# How a Helical Minibinder Meets a DUF952 Domain: A Walk-Through by Mutation

The target was a DUF952 domain-containing protein from the Terrabacteria group. The binder was a 91-residue minibinder built mainly from helices. Every pose and every verdict on binding below was computed from predicted structures; nothing was measured at the bench.

Target sequence: MTELLHLALPAEWDAALAAGTYERSTRGKSLAEVGFIHASWPHQVRATAEAFYADLAELVLLRIDPALVGAEIKVEDGFPHIYGALPVEAVREAVPVRRDAAGRLDLPVG

Starting design: SEEERARRLKELFSRYEDAVWAYLGARDRIEMRLERGEPPSEEDLRRIEEKAEEIKRIGEEILREFGEGELDPAIRRQASAPRAYLEEYRQ

Predicted starting complex, target first:
Amino acid sequence: MTELLHLALPAEWDAALAAGTYERSTRGKSLAEVGFIHASWPHQVRATAEAFYADLAELVLLRIDPALVGAEIKVEDGFPHIYGALPVEAVREAVPVRRDAAGRLDLPVG
Amino acid sequence: SEEERARRLKELFSRYEDAVWAYLGARDRIEMRLERGEPPSEEDLRRIEEKAEEIKRIGEEILREFGEGELDPAIRRQASAPRAYLEEYRQ
């Protein structure tokens, strides 16, 4: 089963660990405001990072098990959207990612 | 009022975000077709062109009404990205 990826702001992931659920979407917009958590497939995530997070030196890559999400996952315009709060247990790995000297984000995937 | 200005700026950023996501979606579909040895669909090429224009208009509106300080680096970078993508494909 292909994992889902999401680029989280570090402070919002820290808050989610304390709360038990993650409820943010693109650049930290709230789930209530957007209606879904905007995720990416592995082959999409670098383009997402460059399009929306080019100004940020550090992010947390959430590697999400779709079987543990619970909420409805719809693929819209080719991107997976999670229509509900994400339990932290659905995140199999939260990888801190940073830009190198050339400005490239050190993503563990494509 | 300042409240109305803040709401309008937030709405412009939201429209910008949606347009960039739509551009990325069309680009991704084109690249998947190219990987399969298939030409881009005409629908996706038109969508990138449409979003190129939309992103440019929104950026100009933000600049005109709110000034250069409200155009963050990601917005500036994406203002030309869809047009550049189309031009590279044609080569």

The starting design laid its helix 1 across the target, with smaller contributions from helices 2 and 3. Near the middle of helix 1, the binder's W21 reached the target's T26, H38, T48, F52 and F79, and also hydrogen-bonded to T26. Its neighbors V20 and L24 added greasy contacts: V20 with F52, and L24 with A51, F52 and F79.

Polar and charged contacts surrounded this core. The binder's K10 formed a salt bridge with the target's E33, and E17 formed one with K29. D28 hydrogen-bonded to H43 and Q44. R29, from helix 1, and R47, from helix 2, both formed salt bridges with D77. On helix 3, Q78 rested against A51.

Each step below tried one or more mutations on the parent, meaning the best design so far. A mutated design replaced the parent only if it ranked higher.

## Step 1: L24H

This step replaced the leucine at position 24, on the binder's helix 1, with histidine. The mutant was a poorer predicted binder, so the starting design remained the parent.

L24 had touched the target's A51, F52 and F79. H24 kept only the contact with A51, losing both phenylalanines. Histidine is more polar than leucine, which probably made it a weaker partner for this greasy patch.

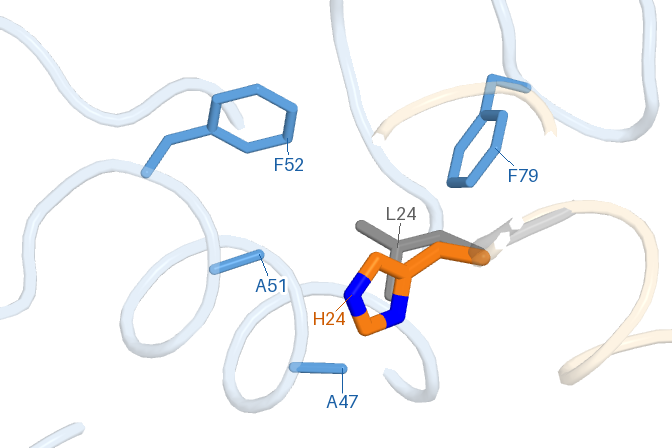
Close-up of L24H with the old side chain in gray, the new one in orange, and the target's A47, A51, F52 and F79 in blue. Throughout, dashed lines are the polar contacts of just the one model drawn; the description keeps to bonds found in a majority of the models.

## Step 2: R47Q

Here the arginine at position 47, on helix 2, became glutamine. The change made next to no difference to the predicted ranking, and the parent was kept.

R47 had formed a salt bridge with the target's D77. Glutamine carries no charge, and Q47 made no lasting contact with the target. The binder's R29 still paired with D77, which may be why losing the second salt bridge cost so little.

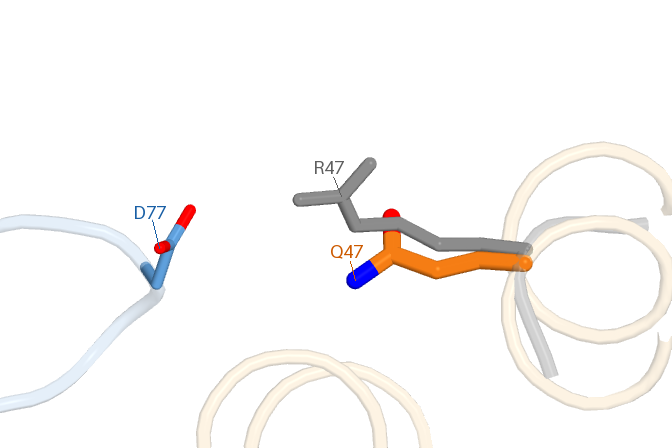
Close-up of R47Q with the target's D77.

## Step 3: A22K, G25H and D28Y

Three mutations on helix 1 were made together: alanine 22 to lysine, glycine 25 to histidine, and aspartate 28 to tyrosine. The triple mutant came out far behind in the prediction, and the parent did not change.

In the parent, A22 and G25 made only marginal contact with the target, A22 near D77 and G25 near D77 and F79. D28 did more, hydrogen-bonding to H43 and Q44. With all three mutations in place, the prediction no longer gave a trustworthy placement of the binder, so there were no new contacts to interpret. Nor could the large loss be assigned to any one of the three.

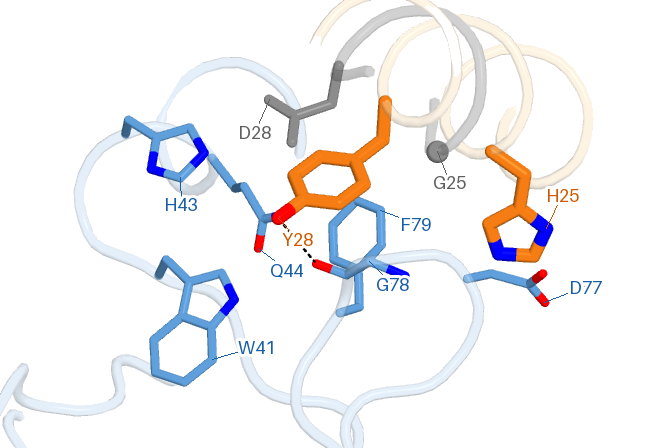
Close-up of D28Y and G25H with the target's W41, H43, Q44, D77, G78 and F79.

## Step 4: L24K

Position 24 was mutated again, this time from leucine to lysine. The mutant was predicted to bind much more weakly, and the parent stayed in place.

L24 had sat against the target's A51, F52 and F79. With K24, the binder had no reliable predicted position on the target. A likely reason is that lysine's positive charge was poorly suited to a site lined by an alanine and two phenylalanines.

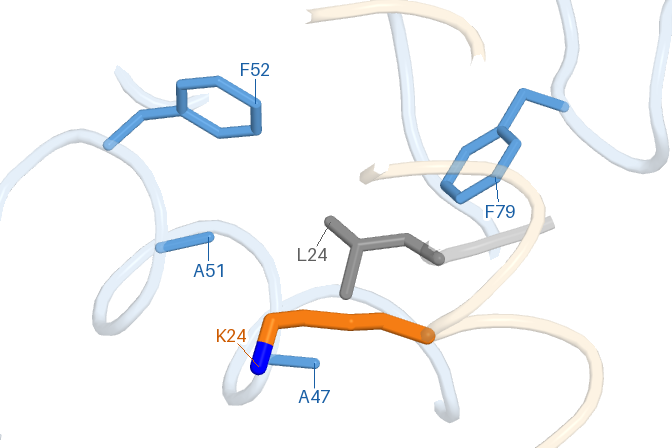
Close-up of L24K with the target's A47, A51, F52 and F79.

## Step 5: W21N

The tryptophan at position 21, in the middle of helix 1, was replaced with asparagine. This mutation was expected to reduce affinity by a large margin, so the parent was retained.

W21 had contacted the target's T26, H38, T48, F52 and F79, with a hydrogen bond to T26. N21 still touched H38, F52 and F79, but lost T26 and T48. Nearby, the binder's L24 also lost its contact with A51. Asparagine is small and polar, so it probably could not replace the broad greasy surface of tryptophan.

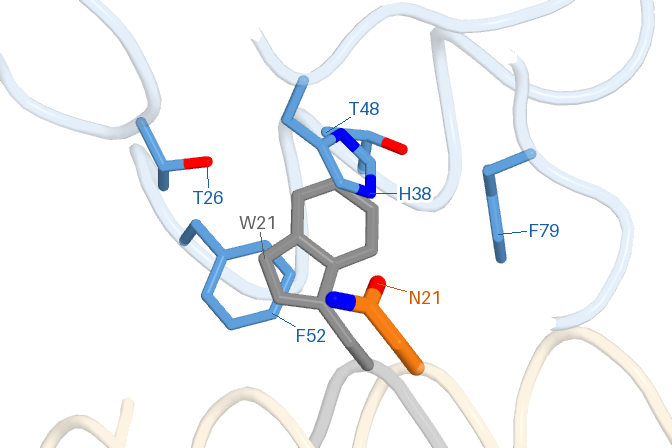
Close-up of W21N with the target's T26, H38, T48, F52 and F79.

## Step 6: S14D, W21N and R27V

This step combined W21N with two more helix 1 mutations: serine 14 to aspartate and arginine 27 to valine. The combination ranked far lower than the parent, which was kept.

D14 formed a salt bridge with the target's K29, where S14 had made only slight contact. The binder's E17 also gained a hydrogen bond to T26. N21 hydrogen-bonded to H38 and touched F52, but the wider reach of W21 was gone. V27 made no lasting contact, while R27 had only grazed A47.

Elsewhere, L24 lost A51, D28 lost its hydrogen bond to Q44, and R29 lost its salt bridge with D77. W21N alone had already produced a large predicted loss, and the new contacts evidently did not make up for it here. The separate effects of S14D and R27V remained unknown.

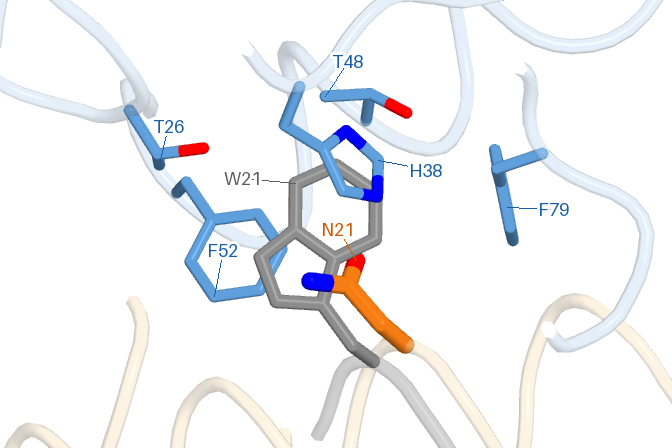
Close-up of W21N, from the combination with S14D and R27V, with the target's T26, H38, T48, F52 and F79.

## Step 7: E17K

At position 17, on helix 1, glutamate was changed to lysine, reversing the charge. The mutant came out behind in the prediction, and the parent carried on unchanged.

E17 had formed a salt bridge with the target's K29 and rested against T26, K29 and F52. K17 kept F52 and its side chain gained a hydrogen bond to the backbone of R27, but the contacts with T26 and K29 disappeared. Placing a positive charge near the target's own R27 and K29 probably introduced repulsion.

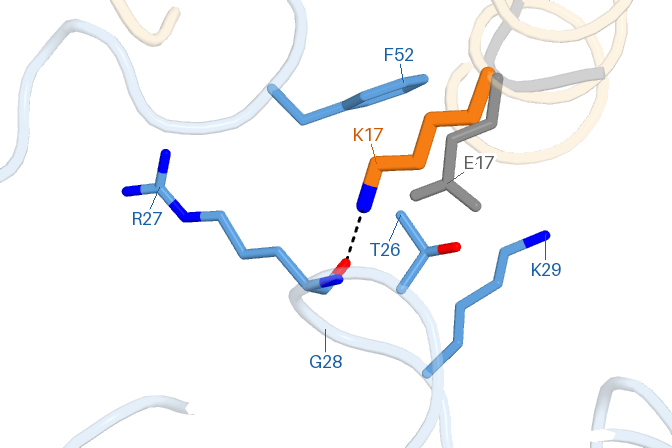
Close-up of E17K with the target's T26, R27, G28, K29 and F52.

## Step 8: D28G

The aspartate at position 28, toward the end of the contact region on helix 1, became glycine. The mutant ranked lower, leaving the parent as it was.

D28 had hydrogen-bonded to the target's H43 and Q44. Glycine has no side chain to do this, and G28 made no lasting contact. The binder's M32 moved against H43, and the side chain of Q78 gained a hydrogen bond to the backbone of A51. At the same time, W21 lost its hydrogen bond to T26, and R29 lost its salt bridge with D77. The missing polar side chain at position 28 is a plausible cause of the poorer result.

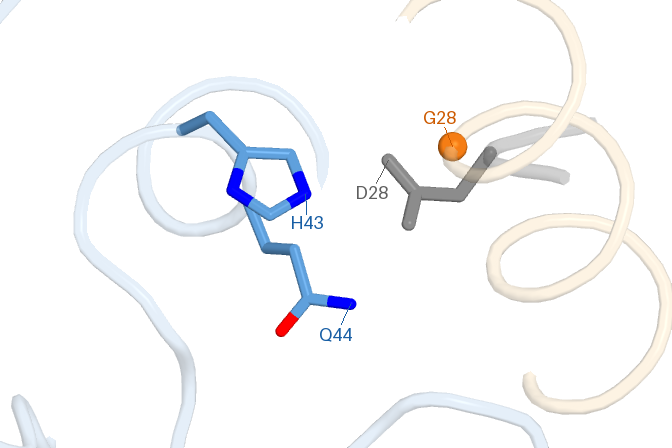
Close-up of D28G with the target's H43 and Q44.

## Step 9: L24Y

Position 24 was tested once more, with tyrosine in place of leucine. This too was a poorer predicted binder, and the parent was not replaced.

Y24 touched the target's A47 and A51, but no longer reached F52 or F79 as L24 had. The side chain of Q78 gained a hydrogen bond to the backbone of A51. Tyrosine is aromatic but much bulkier than leucine, so its size may have suited this position poorly.

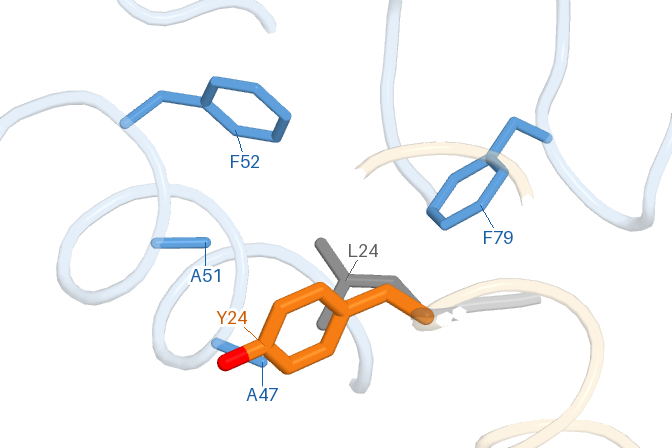
Close-up of L24Y with the target's A47, A51, F52 and F79.

## Step 10: M32Q, R77F and A79V

Three mutations were made together: methionine 32 to glutamine on helix 1, and arginine 77 to phenylalanine and alanine 79 to valine on helix 3. The triple mutant was predicted to bind more tightly, and it became the new parent.

The clearest new contact came from F77, which settled against the target's A54 and D55, where R77 had only brushed A54. Q32 touched H43 as lightly as M32 had, and position 79 made no lasting contact before or after. Elsewhere, the binder's Y85 gained contact with A51, while W21 lost its hydrogen bond to T26.

The greasy ring of F77 may have helped by covering more of the target's surface. Because the mutations were made together, though, the gain belongs to the set.

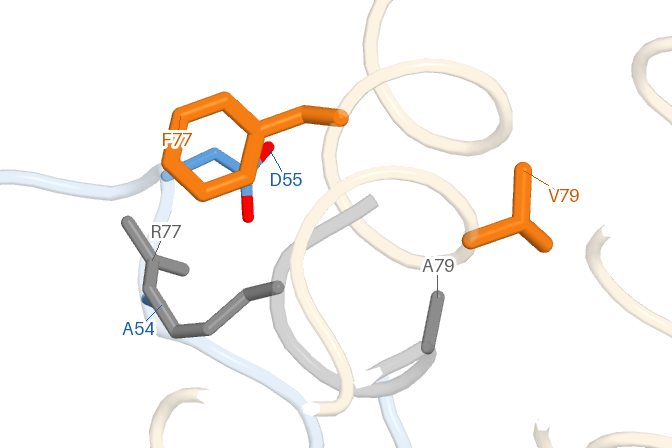
Close-up of R77F and A79V, with the old binder laid onto the new pose and the target's A54 and D55 shown.

## Step 11: A22Y

On the new parent, alanine 22 of helix 1 was mutated to tyrosine. The predicted ranking hardly moved, and the parent was kept.

Both A22 and Y22 made only fleeting contact with the target's D77. The much larger side chain therefore added no firm interaction, in keeping with the flat result.

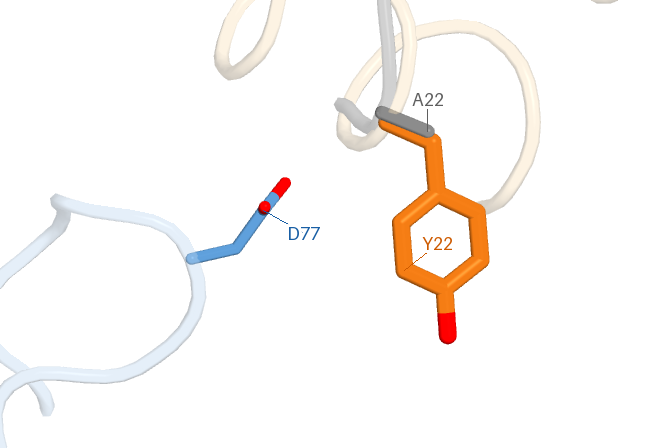
Close-up of A22Y with the target's D77.

## Step 12: V20I

Valine 20, beside W21 on helix 1, became isoleucine. The two designs were level in the prediction, so the parent remained.

V20 had rested against the target's F52, and I20 did the same. Both side chains are greasy and similar in size, which probably explains why the exchange made so little difference.

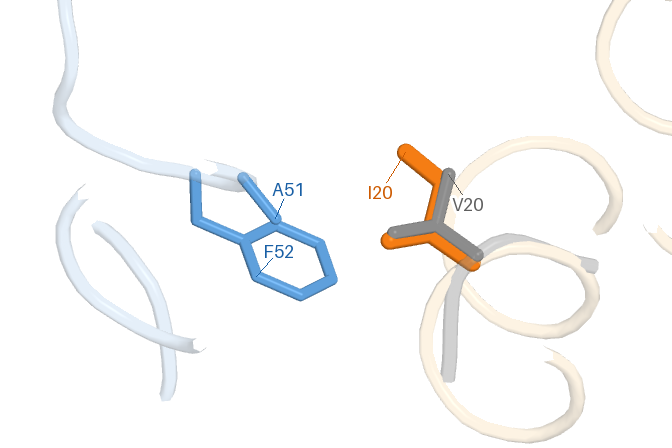
Close-up of V20I with the target's A51 and F52.

## Step 13: W21Y

This mutation exchanged tryptophan 21 for tyrosine, another aromatic residue. It ranked about even with the parent, which stayed in place.

In this parent, W21 touched the target's T26, H38, T48, F52 and F79. Y21 kept all of these except T48 and gained a hydrogen bond to T26. Its aromatic ring probably preserved most of what tryptophan provided, unlike the small, polar asparagine tried earlier.

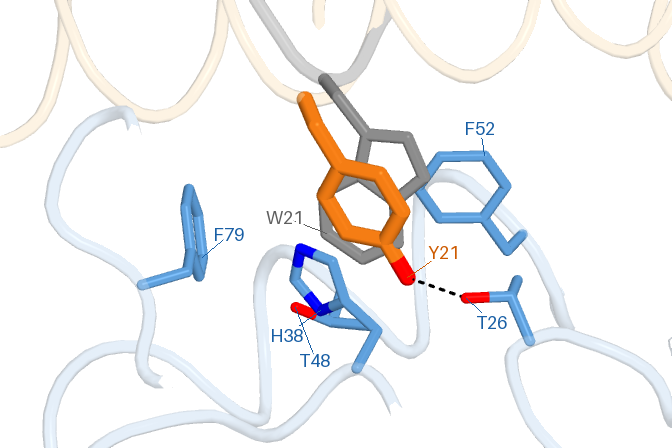
Close-up of W21Y with the target's T26, H38, T48, F52 and F79.

## Step 14: Y85F

Tyrosine 85, in a loop of the binder, was changed to phenylalanine. This brought no real change in predicted binding, and the parent was retained.

Y85 had rested against the target's A51. F85 kept that contact and added E50, while the binder's R27 gained a salt bridge with E50. The two side chains differ only by tyrosine's hydroxyl group, so the shared aromatic ring was probably what mattered most here.

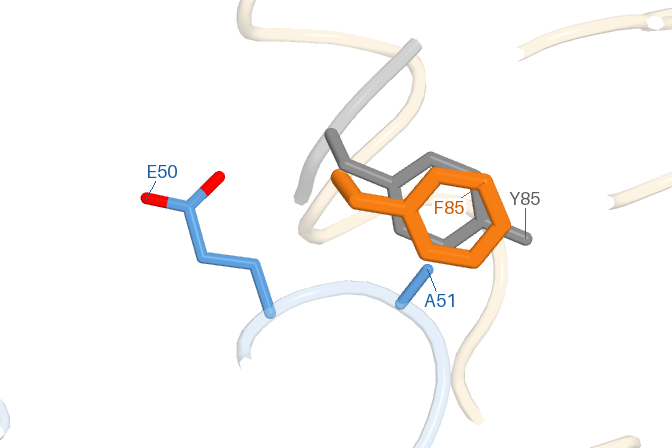
Close-up of Y85F with the target's E50 and A51.

## Step 15: D28Y, F77L and Y85Q

Three positions changed at once: aspartate 28 to tyrosine, phenylalanine 77 to leucine, and tyrosine 85 to glutamine. The combination was expected to reduce affinity greatly, and the parent did not change.

D28 had hydrogen-bonded to the target's H43 and Q44. Y28 instead lay against H43, Q44 and G78, with no hydrogen bond. L77 lost the contacts F77 had made with A54 and D55, and Q85 lost Y85's contact with A51. Q78 regained contact with A51.

Losing two aromatic contacts probably contributed, but the step could not separate those losses from the effect of D28Y.

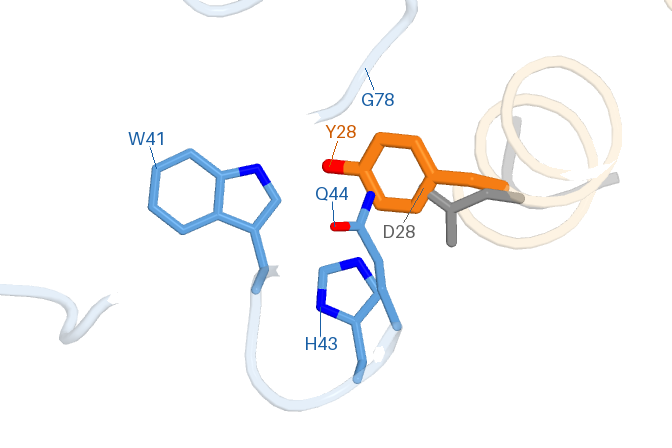
Close-up of D28Y with the target's W41, H43, Q44 and G78.

## Step 16: D28E

Aspartate 28 was replaced with glutamate, which has the same charge but a longer side chain. The mutant was predicted to bind more weakly, and the parent was kept.

E28 preserved the hydrogen bonds to the target's H43 and Q44, and even rested against both residues. The contacts therefore do not explain the drop. The extra length may have been a disadvantage, but that is only a guess.

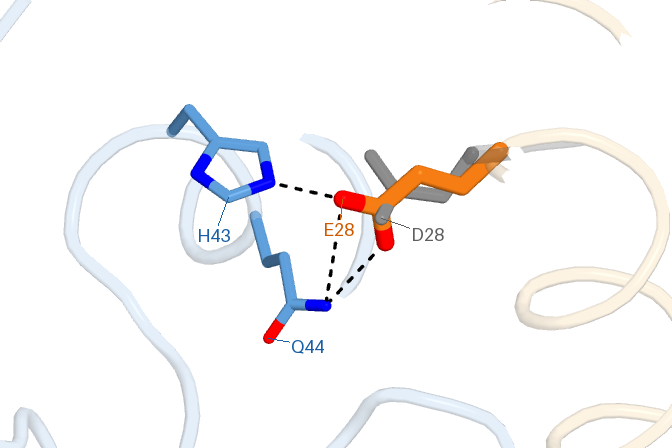
Close-up of D28E with the target's H43 and Q44.

## Step 17: E17V

Glutamate 17, on helix 1, was mutated to valine. The mutant ranked higher than the parent and took its place.

E17 had formed a salt bridge with the target's K29 and touched F52. V17 gave up the salt bridge, kept F52 and gained contact with T26. Elsewhere, W21 recovered its hydrogen bond to T26. The side chain of Q78 gained a hydrogen bond to the backbone of F52 and also rested against that residue.

A small, greasy side chain probably suited the spot beside F52, and, unlike lysine, it brought no positive charge near K29.

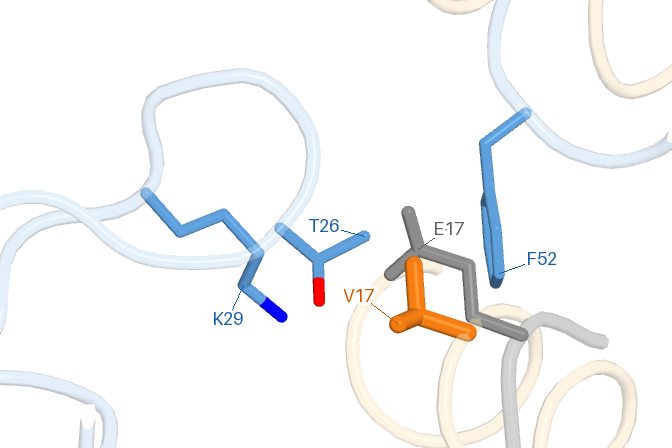
Close-up of E17V with the target's T26, K29 and F52.

## The Final Design

The best design overall was the one produced by E17V. It differed from the starting design by four mutations, E17V, M32Q, R77F and A79V, and was a better predicted binder than the start, with a confidently predicted interface.

Final design: SEEERARRLKELFSRYVDAVWAYLGARDRIEQRLERGEPPSEEDLRRIEEKAEEIKRIGEEILREFGEGELDPAIRFQVSAPRAYLEEYRQ

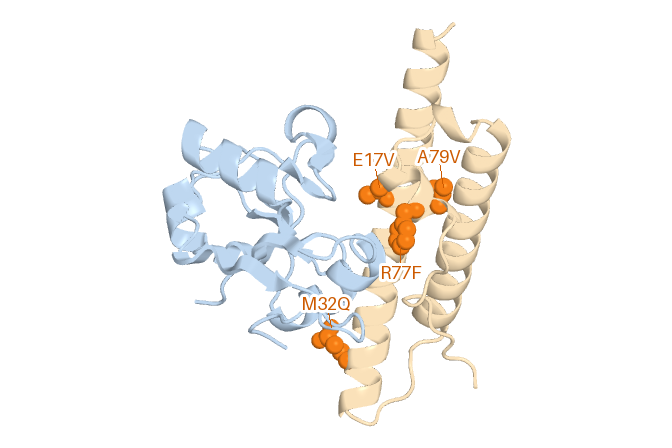
The whole final complex, with the target in pale blue, the binder in pale orange, and the side chains that differ from the start shown as orange spheres.

## What This Target Wants from a Binder

The predictions favored a greasy stripe along the binder's helix 1, facing the target's F52 and its neighbors. Position 21 carried much of it and needed an aromatic side chain: tryptophan and tyrosine ranked about equally, while asparagine brought a large loss. Position 24 favored leucine over histidine, lysine or tyrosine, with lysine faring worst. Position 20 accepted either valine or isoleucine.

Position 17 showed that a salt bridge is not always worth keeping. Valine was favored over glutamate despite losing the bond to K29, whereas lysine ranked lower than glutamate. Likewise, losing R47's salt bridge with D77 cost almost nothing while R29 still paired with that residue. R29 itself was never mutated, so its importance was not tested.

Position 28 favored aspartate, which hydrogen-bonded to H43 and Q44. Glycine and glutamate each ranked lower. Tyrosine appeared only in combinations that did much worse, so its own effect is unclear.

On the far side of the interface, aromatic residues looked useful at positions 77 and 85. F77 arrived with a favorable set of mutations, and tyrosine and phenylalanine were interchangeable at 85. Losing both aromatics accompanied a large drop, but D28Y was also present. The individual effects of M32Q and A79V remain unknown.

For a new binder to this site, the predictions favor an aromatic residue at the center, compact greasy side chains beside it, and a short acidic residue facing H43 and Q44. They advise against small polar residues at the center and positive charge near K29 or in the greasy pocket around position 24.